User: An aspartate stands out beside a largely nonpolar patch on my target, a bacterial DUF4315 family protein.

Target: MKNMEQLEAAYQKELGLIEKHKKAAADIKKQMEHLQGKTVVQKINSMNMSGAEYDRFIRLLSSGKKTVLETADQVLGNKQKEKGDAGSSEQAIP

Starting minibinder: SSIAEEAVEEAVELIRRYPDNSLLALYLLLGAYQVMYRAVAESEEEDEESEEELEELEEAMDLLMEKIEELEEKEKKKKKS

In silico complex, binder last:
Amino acid sequence: MKNMEQLEAAYQKELGLIEKHKKAAADIKKQMEHLQGKTVVQKINSMNMSGAEYDRFIRLLSSGKKTVLETADQVLGNKQKEKGDAGSSEQAIP
Amino acid sequence: SSIAEEAVEEAVELIRRYPDNSLLALYLLLGAYQVMYRAVAESEEEDEESEEELEELEEAMDLLMEKIEELEEKEKKKKKS
């Protein structure tokens, strides 16, 4: 036999379960974001950029002094120069 | 223009500037947007402005992943032929 007090208690229990599941979903989303970041770093490392070089890119970006494009351009430009110094003259086009 | 449009414009410019390192450039750009997303999410403001920014950053990352997949498919077709 269900009365108003029993229905109210069941309702509050269900609200508690909703909150518990919301927290669990948030934790899972955080884990997903962490794995996605590891995948990006693994890909970058496989493409001839070290973890130290990537860490420098993130530090430059976090300093807030440059845009994302400027920061990427600086890191990629430095890498291209290191590779090209042995073989080719630079062409400057303003 | 939106954050997502800006991300696409940045991707196109990096591909133009670094044709031999386009995938690396796009993964760096994606990593940058992931860091920005995390920073906004951890600032812990649940107002309308923060939610809109997170949504725009997620859209930007989705579009960058689409571009990365396009380039990866192009590289596979090139090697097959």

Expert: That is target D73, which pairs with binder R17 and Y18, while the binder's second helix covers the patch. All structures and effects here are model predictions, plausible but untested. Each candidate adds binder mutations to the baseline, the best design so far.

User: Binder Y27 touches target K43, I44 and M47; L28 touches I44, M49, Y54, F57 and L76; L30 meets V40; and Y33 grazes V68. Does Y27H/L28V/L30R/Y33L weaken or strengthen binding?

Expert: It weakens predicted binding greatly, leaving no reliable pose. Shrinking L28 and putting a charge beside target V40 may both spoil nonpolar packing.

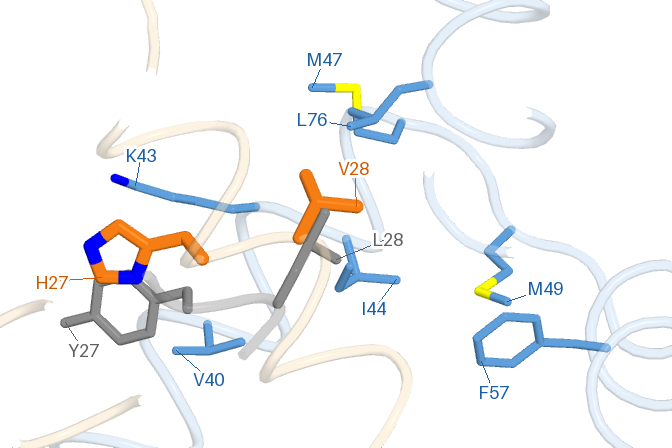
L28V and Y27H near target I44, M47 and F57, with old side chains gray, new ones orange and target residues blue. Dashes in these pictures mark polar contacts in a single prediction; the description keeps to bonds found in a majority of the models.

User: Binder L24 contacts target I44, M47, M49 and L76, L28 sits alongside, and L29 and M36 meet V68. True or false: L24F/L28F/L29M/M36V makes a weaker binder.

Expert: True, far weaker in the model, with no dependable placement. Rigid rings may not fit where the leucines do.

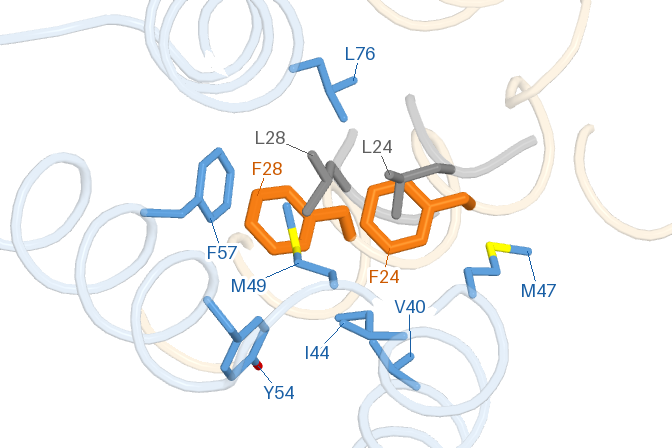
L28F and L24F near target I44, M49 and F57.

User: Binder E42, S50, E53 and K78 make no lasting target contact. Does binding get worse or better with E42D/S50A/E53M/K78A?

Expert: Neither, the prediction suggests, so the baseline stays. The new residues also remain off the interface, although binder R38 gains a salt bridge to target E33.

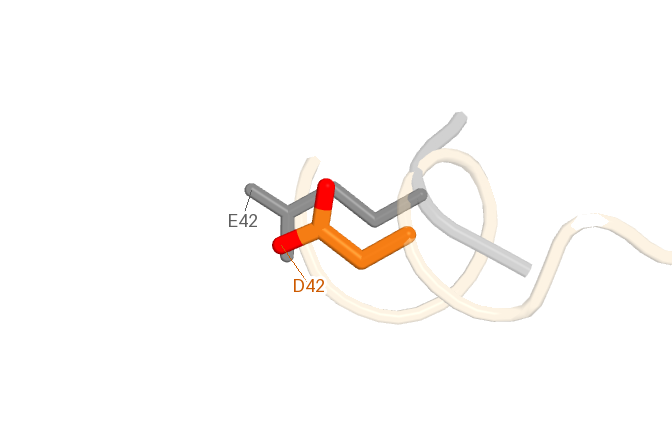
E42D, with no target residue near enough to draw.

User: Binder E13 and L14 touch target L69, L14 also A72; L28 sits in the patch; and Y37 meets E33 and hydrogen-bonds to K29. Does E13K/L14Q/L28A/Y37F push affinity up or down?

Expert: Predicted affinity goes sharply down, and the pose is uncertain. Alanine probably leaves a cavity, while glutamine adds polarity and phenylalanine lacks the bonding hydroxyl.

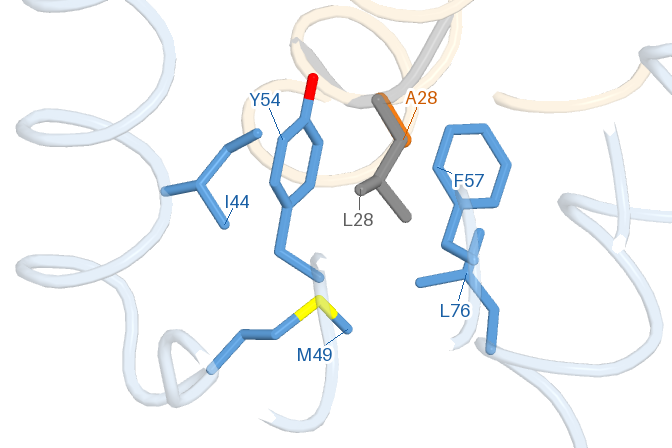
L28A, overlaid on the baseline pose, near target Y54, F57 and L76.

User: Binder L24 lies against target M47 and M49, and L29 against V68. What does L24Y/L29F do to the strength of the complex?

Expert: It is predicted to weaken it severely, with no convincing arrangement. Either aromatic ring could crowd the interface.

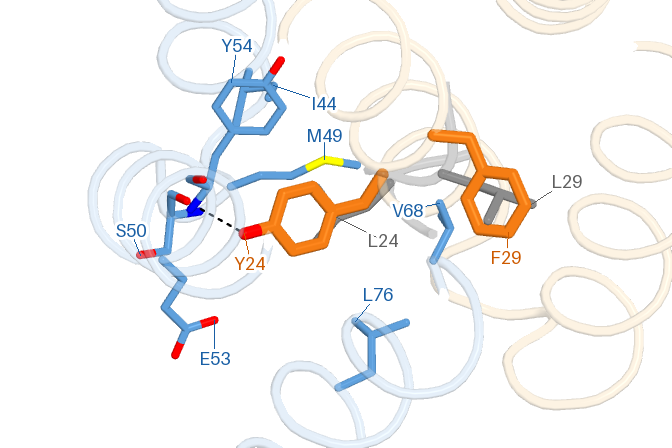
L24Y and L29F near target M49, V68 and L76.

User: Binder Y27 covers target I44 and M47, L29 and marginally Y33 meet V68, and Y37 bonds to K29. Might Y27A/L29N/Y33H/Y37E bind more poorly?

Expert: Yes, much poorer binding is expected, and docking is unresolved. Stripping away so much nonpolar surface is a plausible cause.

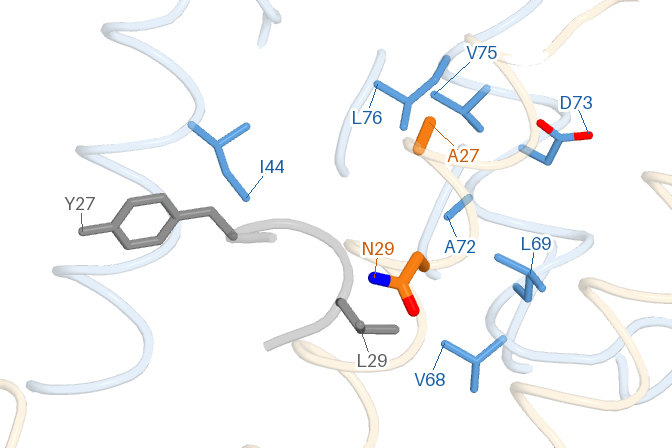
Y27A and L29N, overlaid on the baseline pose, near target I44 and V68.

User: Binder E13 touches target L69, L28 occupies the patch, Q34 skims Q36, G37 and V40, and M61 has no stable contact. Does E13W/L28M/Q34Y/M61K weaken or strengthen binding?

Expert: It strengthens predicted binding and becomes the baseline. W13 spans target L69 and D73, Y34 rests on V40 and hydrogen-bonds to Q36, and K61 forms a salt bridge with E33. M28 trades target I44 and Y54 for V75, and binder A32 leaves V68. The added contacts around the rim may outweigh those losses, though no mutation earns credit alone.

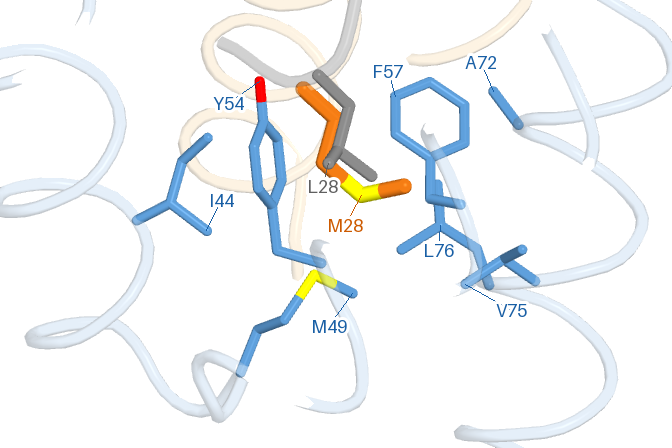
L28M near target M49, F57, V75 and L76.

User: Binder Y18 hydrogen-bonds to target D73 and the backbone of D73 and G77, and touches L76 and Q80; E75 has no regular partner. True or false: Y18R/E75L weakens binding.

Expert: True, predicted binding collapses and no trustworthy pose remains. Arginine might suit target D73 electrostatically, but probably cannot reproduce tyrosine's combined ring packing and hydrogen bonding.

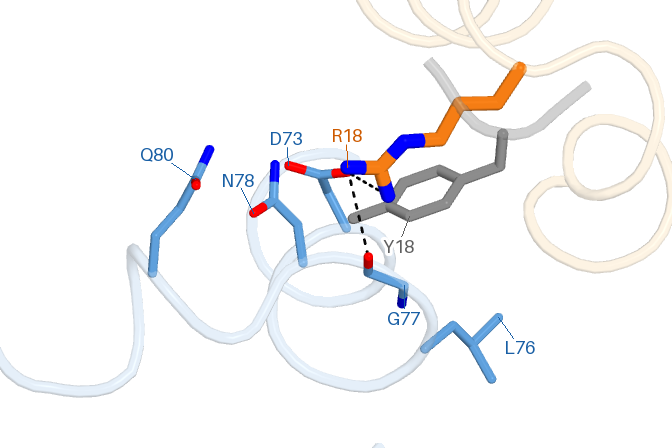
Y18R near target D73, L76, G77 and Q80.

User: Binder E6 is off the interface, and L24 sits by target M47, M49 and L76. Is binding worse or better with E6K/L24D?

Expert: Far worse, most likely, as the model cannot settle on a complex. Burying aspartate among nonpolar side chains would cost it its water without supplying a partner.

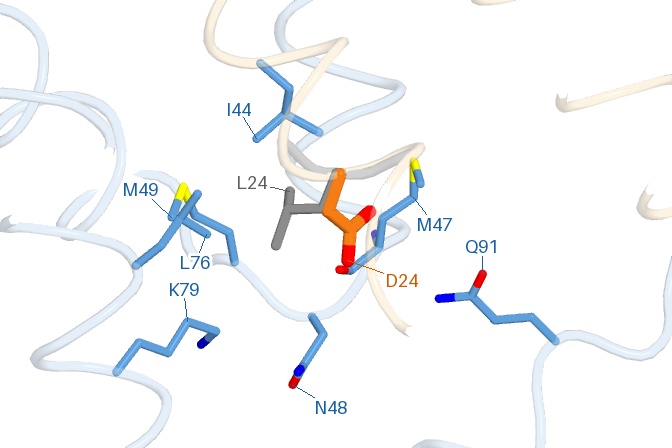
L24D, overlaid on the baseline pose, near target M47, M49 and L76.

User: Binder L14 touches target L69 and A72, and A25 just brushes L76. Does L14F/A25M move affinity up or down?

Expert: Steeply down in the prediction, with no clear binding mode. Both side chains grow, perhaps holding the helices apart.

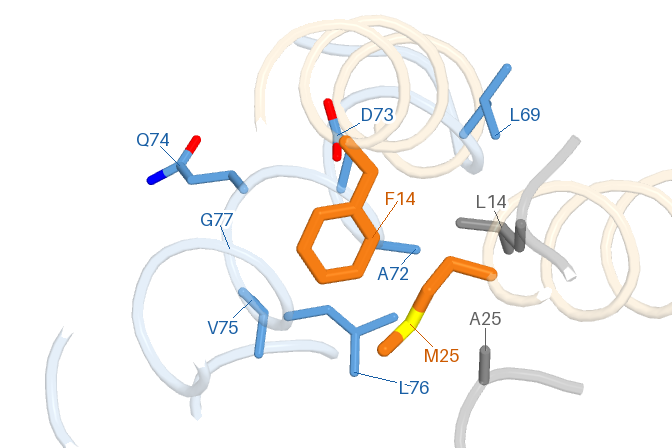
L14F and A25M, overlaid on the baseline pose, near target L69, A72 and L76.

User: Binder M28 contacts target M49, F57, V75 and L76, whereas N21, S22 and K79 have no consistent contacts. What does N21F/S22A/M28L/K79A do to the complex?

Expert: It greatly weakens the modelled complex, whose pose becomes unreliable. The contacts don't explain this, since leucine fits in the starting design. Changing N21 and S22 might disturb the loop leading into the second helix.

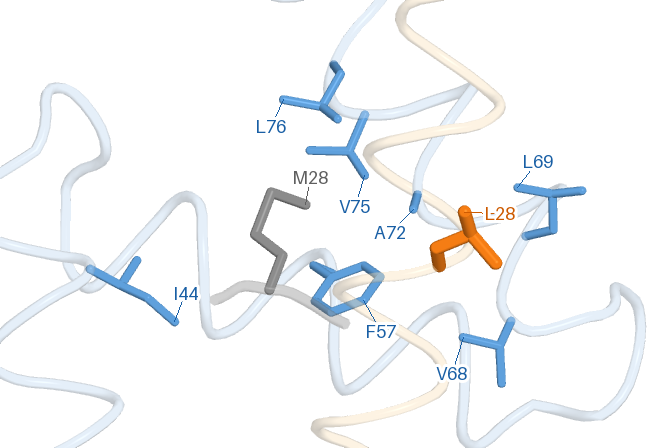
M28L, overlaid on the baseline pose, near target I44, F57 and L76.

User: Binder E10 and L14 touch target L69, L14 also A72, while E42 and K79 lack steady partners. Might E10F/L14I/E42Q/K79S bind more poorly?

Expert: Yes, it is expected to bind far more poorly, without a credible pose. A new ring and differently branched side chain may fit badly around target L69.

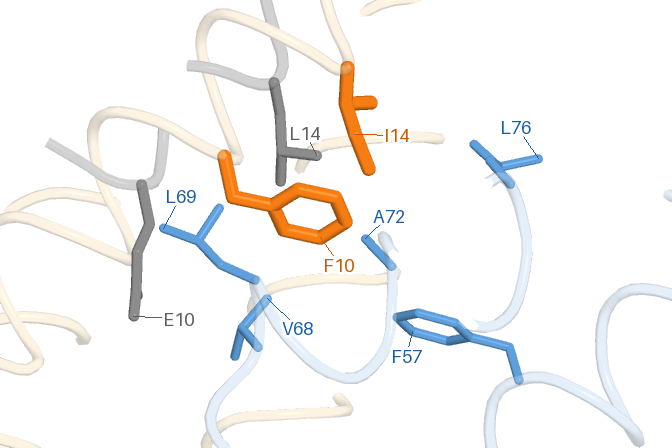
E10F and L14I near target L69 and A72.

User: Binder V35 rests on target I58, and R38 grazes E33 and H34. Does V35H/R38N weaken or strengthen binding?

Expert: It strengthens computed binding, so both mutations carry forward. H35 keeps target I58 and adds a hydrogen bond to S62, while N38 stays peripheral. Binder G31 gains a backbone hydrogen bond to target Y54, and R17 lies closer against D73. Histidine plausibly suits this boundary between nonpolar and polar surface.

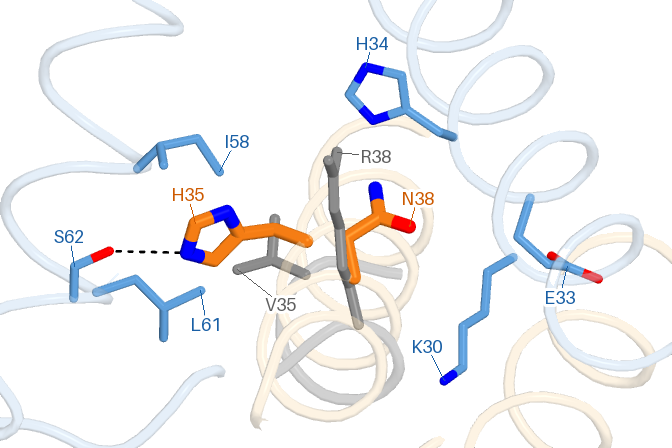
V35H and R38N near target E33, H34, I58 and S62.

User: Binder M28 still meets target M49, F57, V75 and L76, L29 now only skims V68, and E42 and K78 remain unpartnered. True or false: M28L/L29V/E42D/K78A weakens binding.

Expert: False, it is predicted to bind more strongly and becomes the baseline. L28 regains target I44 and Y54, V29 and A32 settle against V68, and D42 hydrogen-bonds to H34; A78 stays clear. Binder L14 reaches target D73 and L23 reaches M47, although the G31 bond and extra R17 packing disappear. Closer seating may explain the gain, which suggests M28L is not what sinks the N21F candidate.

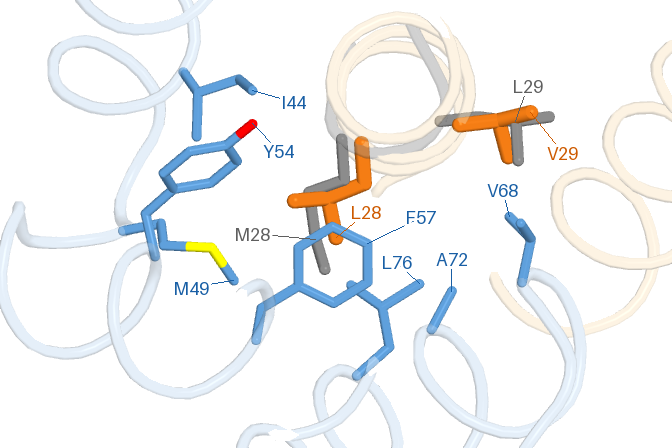
M28L and L29V near target I44, Y54, F57 and V68.

User: Binder E10 touches target L69, L24 meets M47, M49 and L76, A25 brushes L76, and Y33 meets V68. Is binding worse or better with E10A/L24F/A25S/Y33F?

Expert: Much worse, the model indicates. The new residues keep those contacts, and F24 adds target N48. However, binder Y27 and L28 both lose target I44, with L28 gaining A72 and V75. The larger F24 may lever the helix away from I44.

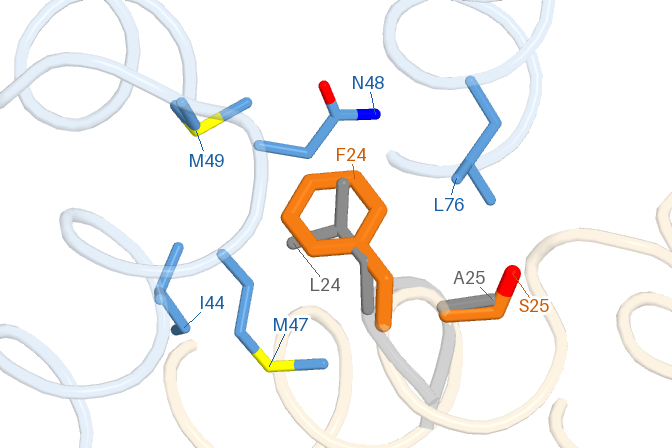
L24F and A25S near target I44, M47, M49 and L76.

User: Binder R17 forms a salt bridge with target D73, A32 touches F57 and V68, Y37 touches E33, and K61 pairs with E33. Does R17T/A32N/Y37K/K61Y push affinity up or down?

Expert: Far down, as predicted, and the pose shifts. T17 merely grazes target Q80, N32 meets L61 and V68, and K37 and Y61 turn to Q36. Binder Y18, L28 and V29 each lose contacts. New links, binder H35 to target Y54 and binder E72 to target K43, apparently cannot offset the lost salt bridges and a polar residue in the patch.

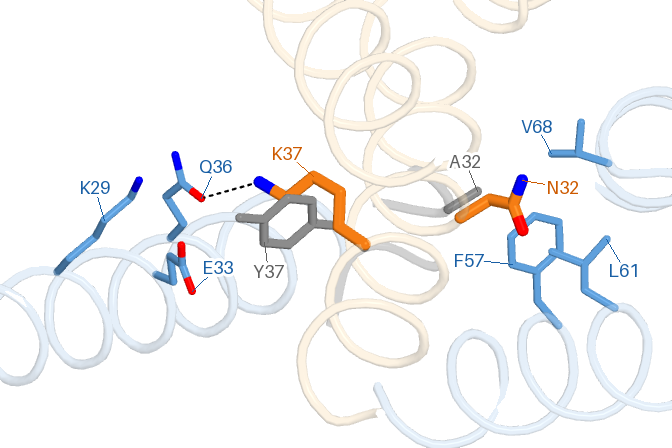
A32N and Y37K near target Q36, F57, L61 and V68.

User: Binder E10 meets target L69, L24 meets M47, M49 and L76, A32 meets F57 and V68, and Y34 bonds to Q36 and covers V40. What does E10D/L24V/A32S/Y34W do to the complex?

Expert: It weakens it substantially in the prediction. D10 and S32 keep their partners, but V24 loses target L76, and W34 gives up V40 and the Q36 bond for bonds to E33. Binder L28 loses target I44, and M36 loses V68. Thinner nonpolar packing is a likely reason.

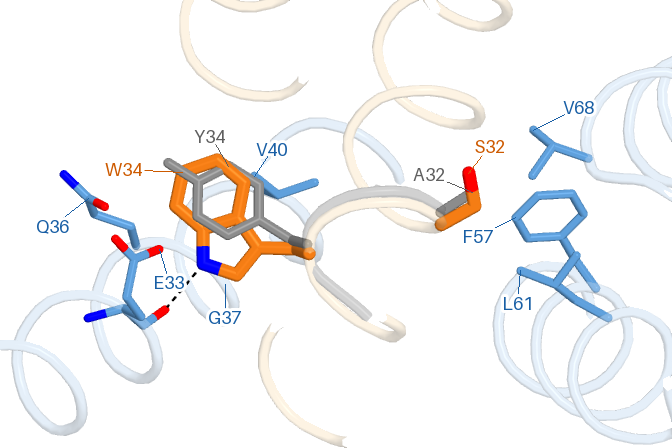
Y34W and A32S near target E33, Q36, V40 and F57.

User: Which design is best overall, and what does this target want?

Expert: The best carries E13W, L29V, Q34Y, V35H, R38N, E42D, M61K and K78A, with L28 restored. It is predicted to bind far better than the start, through a confidently modelled interface.

Final sequence: SSIAEEAVEEAVWLIRRYPDNSLLALYLVLGAYYHMYNAVADSEEEDEESEEELEELEEAKDLLMEKIEELEEKEKKAKKS

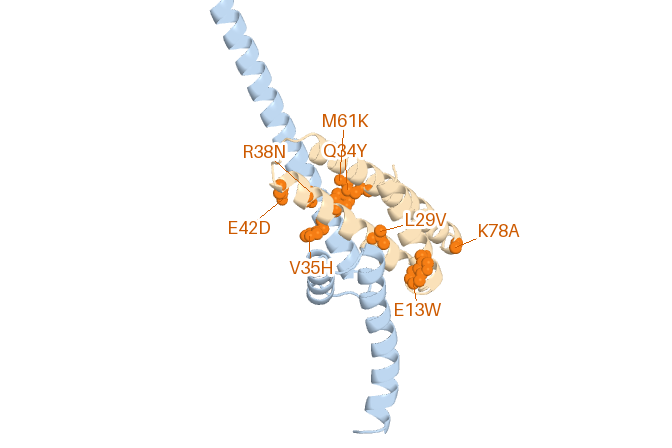
The final complex, with the target pale blue, the binder pale orange and changed side chains as orange spheres.

The predictions favor a snug nonpolar center: binder L24 against target M47, M49 and L76, leucine or methionine at 28 by F57, Y27 over I44, L14 by L69, and compact V29 and A32 against V68. Around it, they favor binder R17 and Y18 at target D73, W13 over L69, Y34 at Q36 and V40, H35 between I58 and S62, and K61 opposite E33.

They disfavor replacing L14, Y18 or L24, putting rings or small residues at 28, and adding polarity to the center. Because mutations come in groups, these preferences remain inferences.